Scientist: What surface does this nanobody cover on its target, a bacterial RidA family protein?

The target sequence is MSRDIILPDSSRGAYDAFHFAPGVRVGDLVVLSGQIGTTASGQIPKDAAEEFRNAWNAVGAVLNAAGLNFDAIVEYTTFHVGLREHLATFMKVRDEFIQEPWPAWTAIGVSELAVPGARVEIRVMAKRGASLRGDT

The starting nanobody is QVQLVESGGGLVRPGGSLRLSCAASGSVSRFYIMGWYRQAPGKQRELVARISDDGSTDYADSVKGRFTISRDNAKNAVYLQMNSLKPEDTAVYYCNAPFNIYSFTDYWGQGTQVTVSS

Colleague: It covers a short helix from target R12 to F18, the flanking loops, and neighboring loops bearing S41 and A114, mostly using CDR3. Numbering runs sequentially along each chain rather than by an antibody scheme. All structures and binding effects here are computed, not measured. Each trial is compared with the parent sequence, the best design so far.

Scientist: What do the binder substitutions F104W/D106S do?

Colleague: Computed binding goes down sharply. In the parent sequence, F104 sits against target S11, F20, A21, P22 and S33, while binder D106 hydrogen-bonds to the backbone of target G13 and A14. The variant cannot be placed reliably. Tryptophan may be too large, or serine too short, but their effects are not separated.

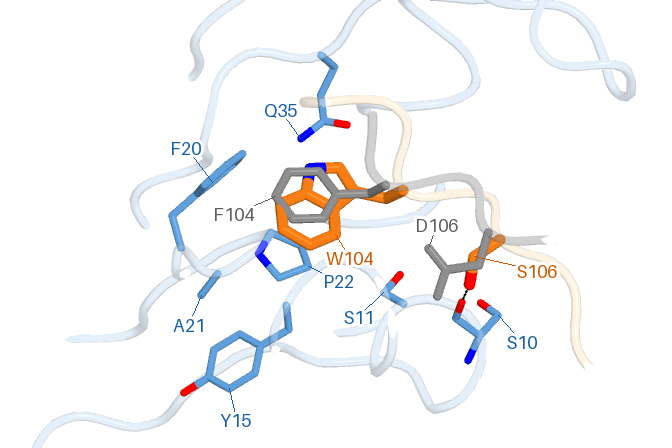
F104W/D106S near target S11, F20 and P22, with old side chains gray, new ones orange and target residues blue. These views use one predicted model apiece and draw its polar contacts as dashes; only those that persist from model to model count as bonds in the text.

Scientist: And I101F/F104T?

Colleague: This variant is predicted to bind more weakly, with no dependable pose. Binder I101 originally touches target F18. Phenylalanine might crowd that spot, and threonine probably fills less of the pocket around binder position 104.

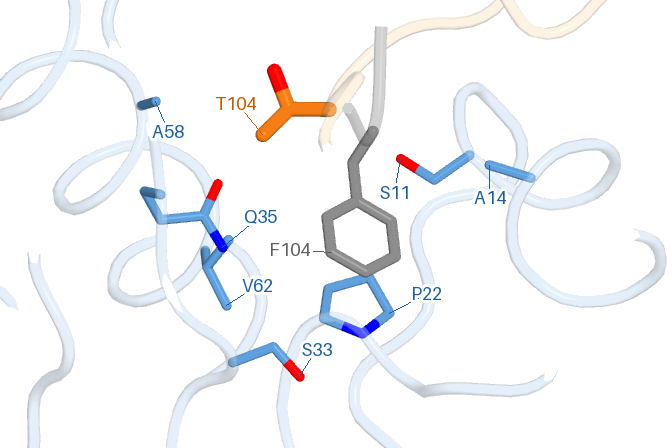
F104T with target S11, A14, P22 and S33.

Scientist: What about R50L, in CDR2?

Colleague: Computed binding is essentially unchanged, so the parent sequence stays. Arginine's hydrogen bond to the target D16 backbone gives way to leucine resting against D16, while binder N100 picks up contacts with target G42 and V115. The arginine's bond appears replaceable here.

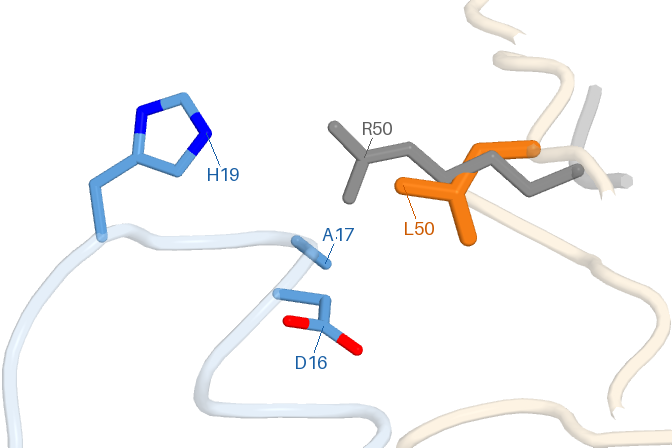
R50L beside target D16, A17 and H19.

Scientist: How does Y102W, in CDR3, fare?

Colleague: The predicted effect is neutral, and it is not kept. Tyrosine touches target F20 and A114, and tryptophan also reaches I36 and V115. This hydrophobic patch seems to have room for a larger ring, without rewarding it.

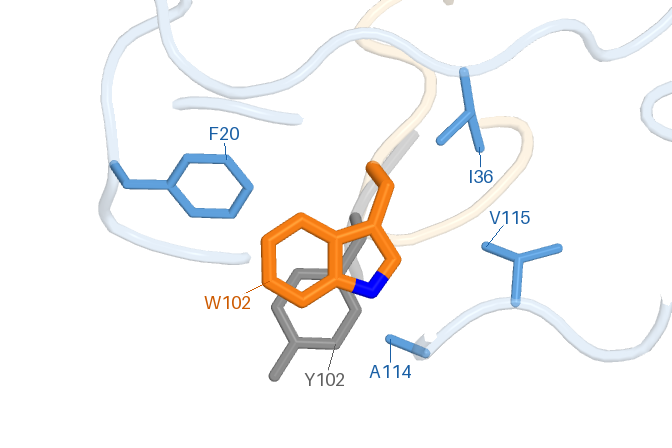
Y102W among target F20, I36, A114 and V115.

Scientist: What happens with P98W/N100M, earlier in that loop?

Colleague: The pair is predicted to destabilize the complex severely. Binder P98 lies against G13, A14 and F18 of the target helix, whereas binder N100 only grazes target F18 and V115. The variant's position on the target is uncertain, so its contacts are unknown. Tryptophan may be too bulky against the helix, or the two substitutions together may reshape CDR3.

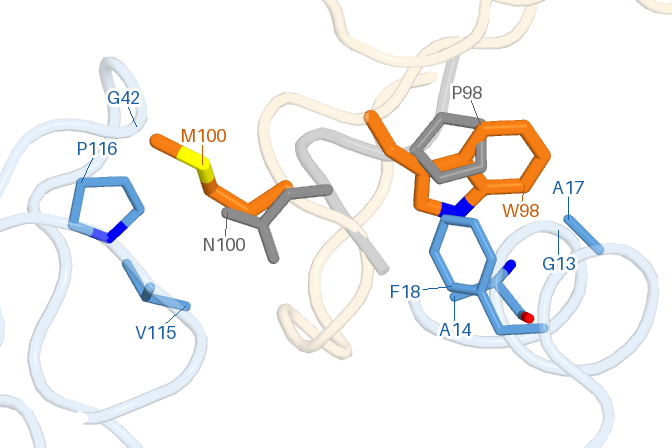
P98W/N100M with target G13, A14, F18 and V115.

Scientist: And Y32Q/F99W?

Colleague: Computed binding holds about level, and neither is carried forward. In CDR1, Y32 leans on the ring of target F18, which glutamine hardly reaches. In CDR3, tryptophan keeps the contact that F99 makes with target G42 and adds a hydrogen bond to its backbone. A loss and a gain may cancel, or both may simply matter little.

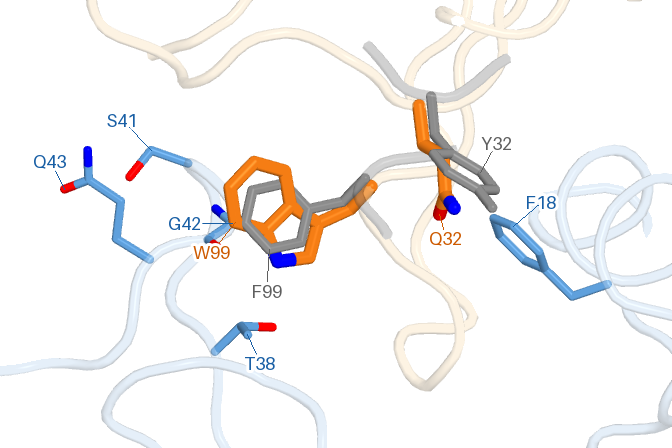
Y32Q/F99W near target F18, S41 and G42.

Scientist: What does Y102M do?

Colleague: Computed binding goes up, and M102 joins the parent sequence. Methionine keeps the contact with target F20 and trades A114 for I36 and V115. Tryptophan reaches those too, so the contacts alone do not explain the gain. A flexible hydrophobic side chain may settle among them more comfortably in this version of the loop.

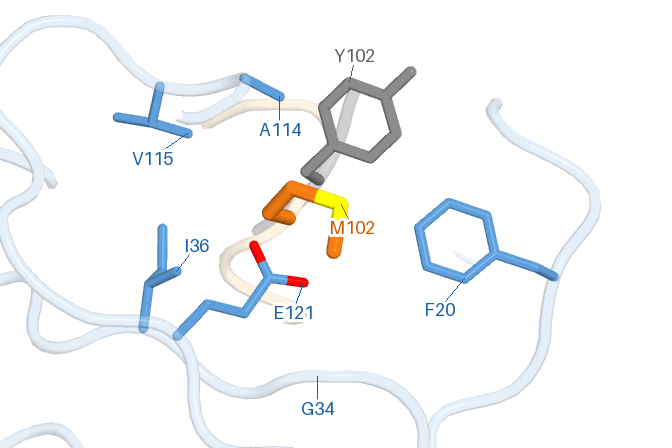
Y102M among target F20, I36, A114 and V115.

Scientist: How about F99K/S103K/F104L?

Colleague: The predicted effect is strongly negative, and no trustworthy arrangement of the complex emerges. In the parent sequence, F99 lies along target A40, S41 and G42, binder S103 skims target I36 and T38, and binder F104 occupies the pocket by target F20 and P22. Leucine gives up the flat ring there, and two lysines bring charges that could be costly to bury. Any of these might contribute.

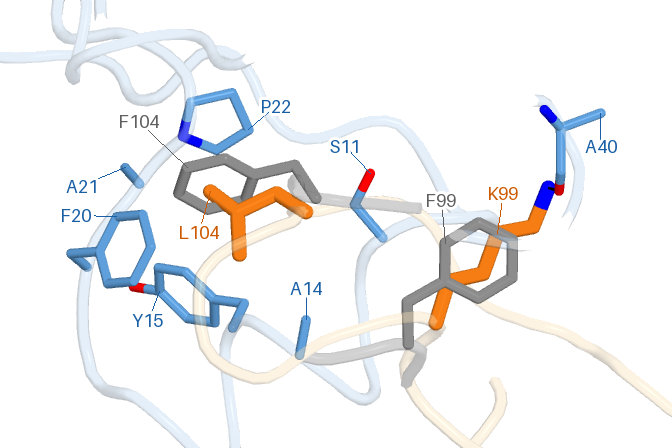
F99K and F104L with target S11, F20, P22 and A40.

Scientist: And F99K by itself?

Colleague: It is predicted to bind about as well as the parent sequence, which keeps F99. Lysine still touches target A40 and G42 and hydrogen-bonds to the A40 backbone, while binder N100 gains a bond to the target G42 backbone. This position apparently needs no ring. That points toward S103K, F104L or the combination as the problem in the previous trial.

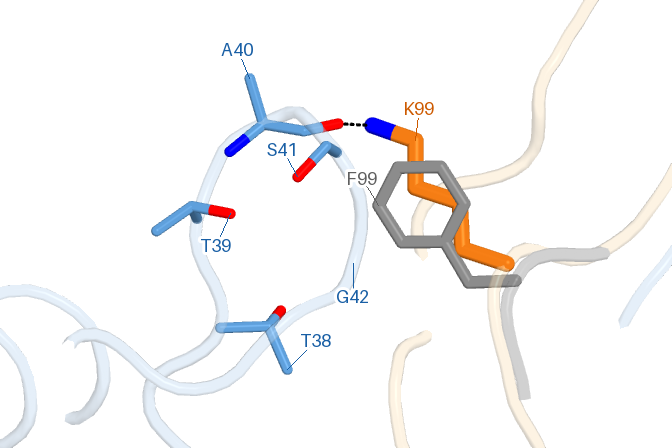
F99K beside target A40, S41 and G42.

Scientist: What comes of D106T/Y107R?

Colleague: Computed binding drops steeply, and the variant has no reliable placement. Binder D106 touches target S10, S11 and G13 and bonds to the backbone of G13 and A14, while binder Y107 bonds to the target S41 backbone. Aspartate suits the start of a helix, where backbone NH groups lack partners. Both trials that replace it fare badly, which suggests it matters, though neither changes it alone.

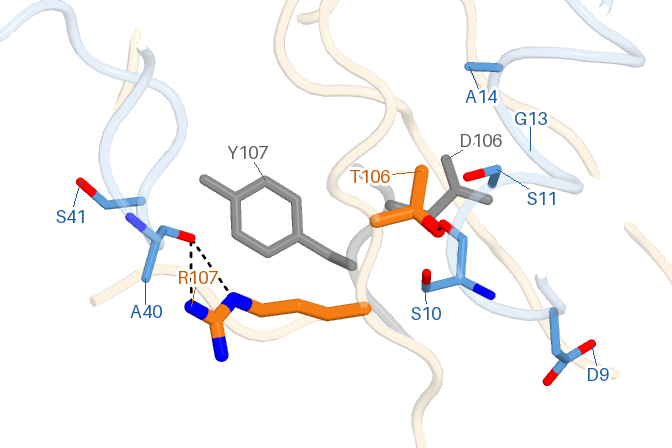
D106T/Y107R near target S10, G13, A14 and S41.

Scientist: What about S103N/F104H?

Colleague: This variant is predicted to bind more tightly and becomes the parent sequence. Where serine makes only a glancing contact, N103 sits against target Q35 and I36 and hydrogen-bonds to the I36 backbone. Binder H104 keeps the main-chain bond to target S11 and most of the pocket contacts, exchanges S33 for A14 and Y15, and adds a hydrogen bond to the F20 backbone. Histidine seems to suit a pocket that offers a polar backbone partner as well as space for a ring. Nearby, binder N100 bonds to target T38, and binder M102 loses touch with target F20 and V115.

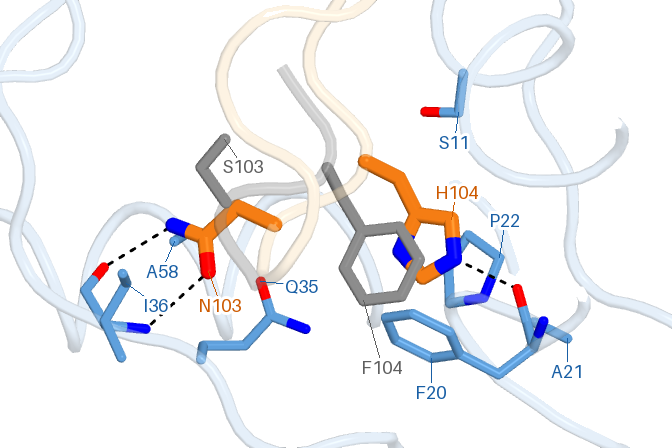
S103N/F104H with target S11, F20, P22, Q35 and I36.

Scientist: What does H104F do, with N103 left in place?

Colleague: Computed binding goes down, so H104 stays. Phenylalanine cannot make the side-chain bond to the target F20 backbone, and the contacts with A14 and Y15 disappear. Binder N103 also loses target Q35 and its bond to I36, bonding to T38 instead. This isolates a contribution from histidine, which may act partly by holding its neighbor in position.

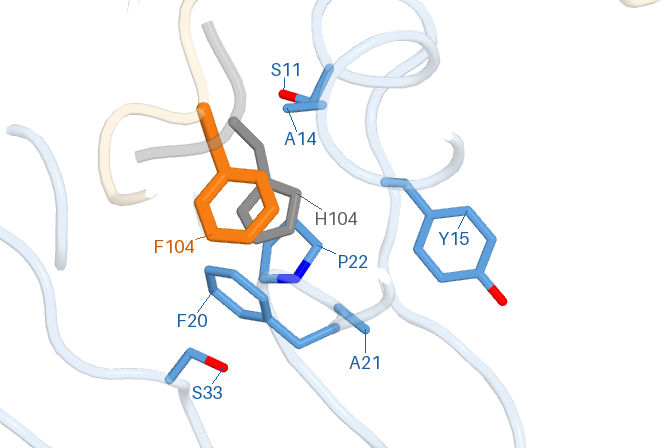
H104F among target A14, Y15, F20, P22 and S33.

Scientist: And R50L/N100S?

Colleague: Together they are predicted to destabilize the complex. Leucine again rests on target D16 in place of arginine's hydrogen bond. Serine loses the bond from binder N100 to target T38 and only brushes F18, I36 and V115, while binder W108 loses its packing against target S10 and R12. Since R50L alone is neutral, N100S is the likelier cause, although that earlier trial uses a different parent sequence.

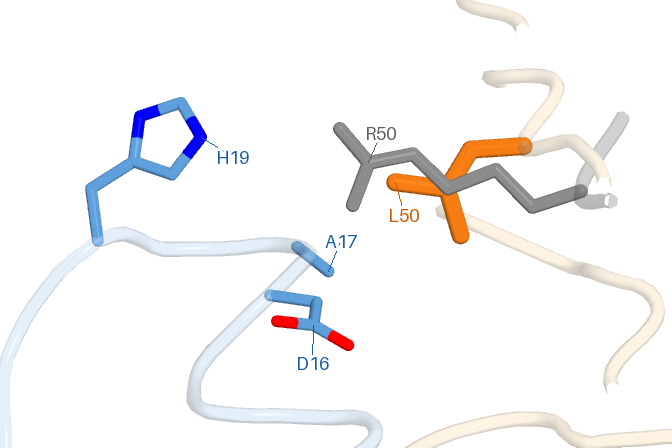
R50L next to target D16, A17 and H19.

Scientist: How does Y32H/R50Y/H104Q fare?

Colleague: It is predicted to bind far more weakly. Binder H32 scarcely reaches target F18, and binder Y50 has only faint contact with target D16 and A17, without arginine's bond. Binder Q104 preserves the hydrogen bonds to target S11 and F20 but no longer packs against S11, Y15 or A21. The pocket may need a ring as well as a polar group, though with all three positions losing contact the blame cannot be assigned.

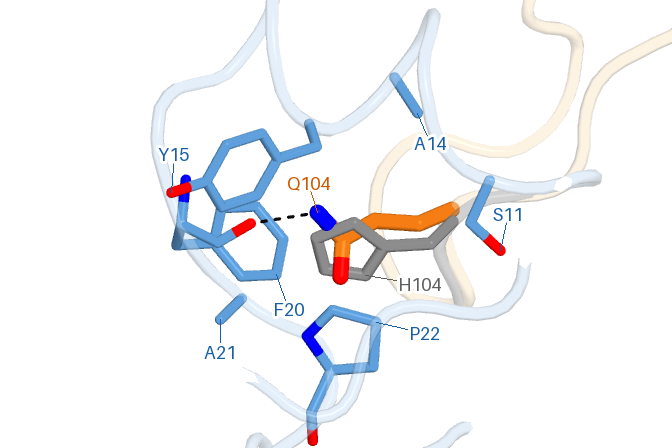
H104Q among target S11, Y15, F20, A21 and P22.

Scientist: What happens with I33F/P98F/M102Y?

Colleague: The predicted effect is positive, and all three enter the parent sequence. In CDR1, F33 touches target F18 as well as the A17 that isoleucine reaches. Binder F98 keeps proline's contacts with target G13, A14 and F18 and adds A17. The small glycine and alanines plausibly leave room for flat rings on this helix face, so proline itself is not required. Binder Y102 extends beyond methionine's contact with target I36 to A114, V115 and E121, hydrogen-bonding to E121 and the A114 backbone.

Elsewhere, binder V28 and S29 engage target S41, while binder R50 and N100 lose their bonds to target D16 and T38. No single substitution can take the credit. Tyrosine may suit this altered loop better than the original one, or the two phenylalanines may carry it.

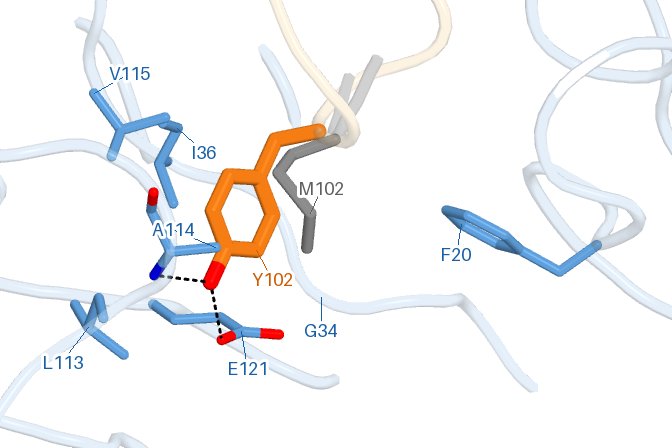
M102Y with target I36, A114, V115 and E121.

Scientist: And S29H/Y102V/Y107D?

Colleague: Computed binding falls. Valine retains only target I36, giving up tyrosine's reach to A114, V115 and E121. Binder Y107 bonds to the target A40 backbone, whereas aspartate finds no lasting partner. In CDR1, H29 keeps the main-chain bond with target S41 and touches G42 and Q43, but lacks serine's other bonds to S41 and G42. The shorter CDR3 side chains are plausible causes, though the three effects are not separated.

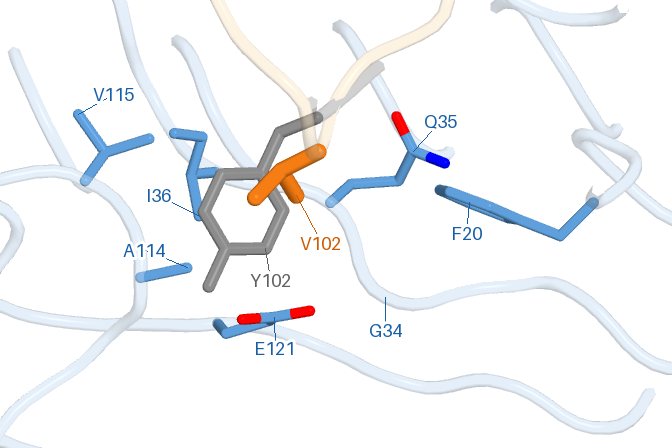
Y102V with target F20, I36, A114, V115 and E121.

Scientist: What does D58K/I101N do?

Colleague: It is predicted to stabilize the complex, and both substitutions are kept. Binder I101 lies against target F18 and F20, whereas asparagine touches and hydrogen-bonds to T38. Binder Y102 takes over target F18 and F20 and lets go of I36, so the loop seems to gain a polar bond while keeping those rings covered. Binder position 58, in CDR2, makes no persistent target contact with either side chain. I101N is thus the more visible explanation, but a longer-range charge effect from D58K remains possible.

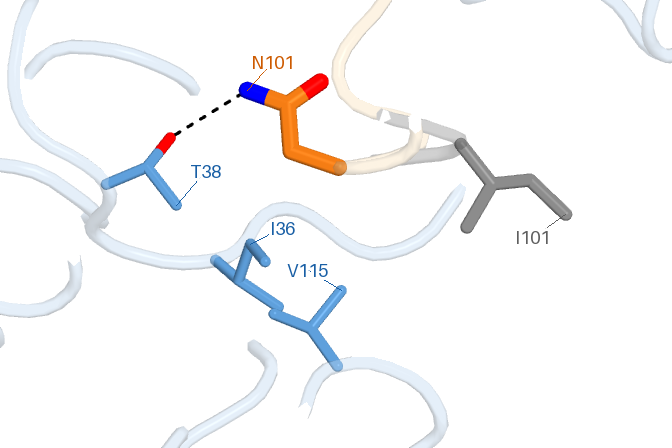
I101N near target I36, T38 and V115, with the old binder laid onto the new pose.

Scientist: Which design is best overall?

Colleague: The one carrying I33F/D58K/P98F/I101N/S103N/F104H, with position 102 back at tyrosine. It is predicted to bind much more tightly than the starting nanobody, and its interface is modelled with confidence.

Its sequence is QVQLVESGGGLVRPGGSLRLSCAASGSVSRFYFMGWYRQAPGKQRELVARISDDGSTKYADSVKGRFTISRDNAKNAVYLQMNSLKPEDTAVYYCNAFFNNYNHTDYWGQGTQVTVSS

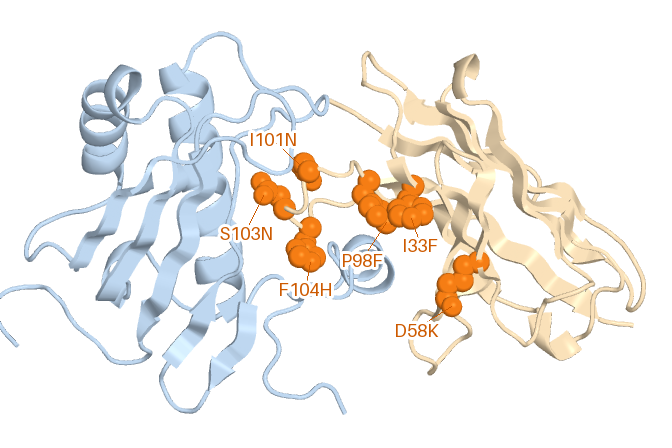
The whole final complex, with the target pale blue, the binder pale orange and side chains that differ from the start as orange spheres.

Scientist: So what does this target want from a binder?

Colleague: The predictions favor a CDR3 that combines ring packing with hydrogen bonds to the target backbone. The clearest preference is for histidine at binder position 104, a compact polar ring in the pocket by target F20 and P22. Aspartate at binder position 106 appears to anchor the start of the target helix. Aromatic side chains at binder positions 32, 33 and 98 cover that helix around target A17 and F18, and asparagines at binder positions 101 and 103 bond to target T38 and I36. Binder position 102 seems to suit a long, largely hydrophobic side chain, methionine or tyrosine depending on its neighbors, while position 99 is tolerant.

The predictions argue against replacing binder D106, putting tryptophan or a ringless side chain at 104, or shortening 102 to valine. Tryptophan at 98 and lysine at 103 are also suspect. All of these warnings come from combined substitutions, so they are less certain than the preference for histidine over phenylalanine at 104.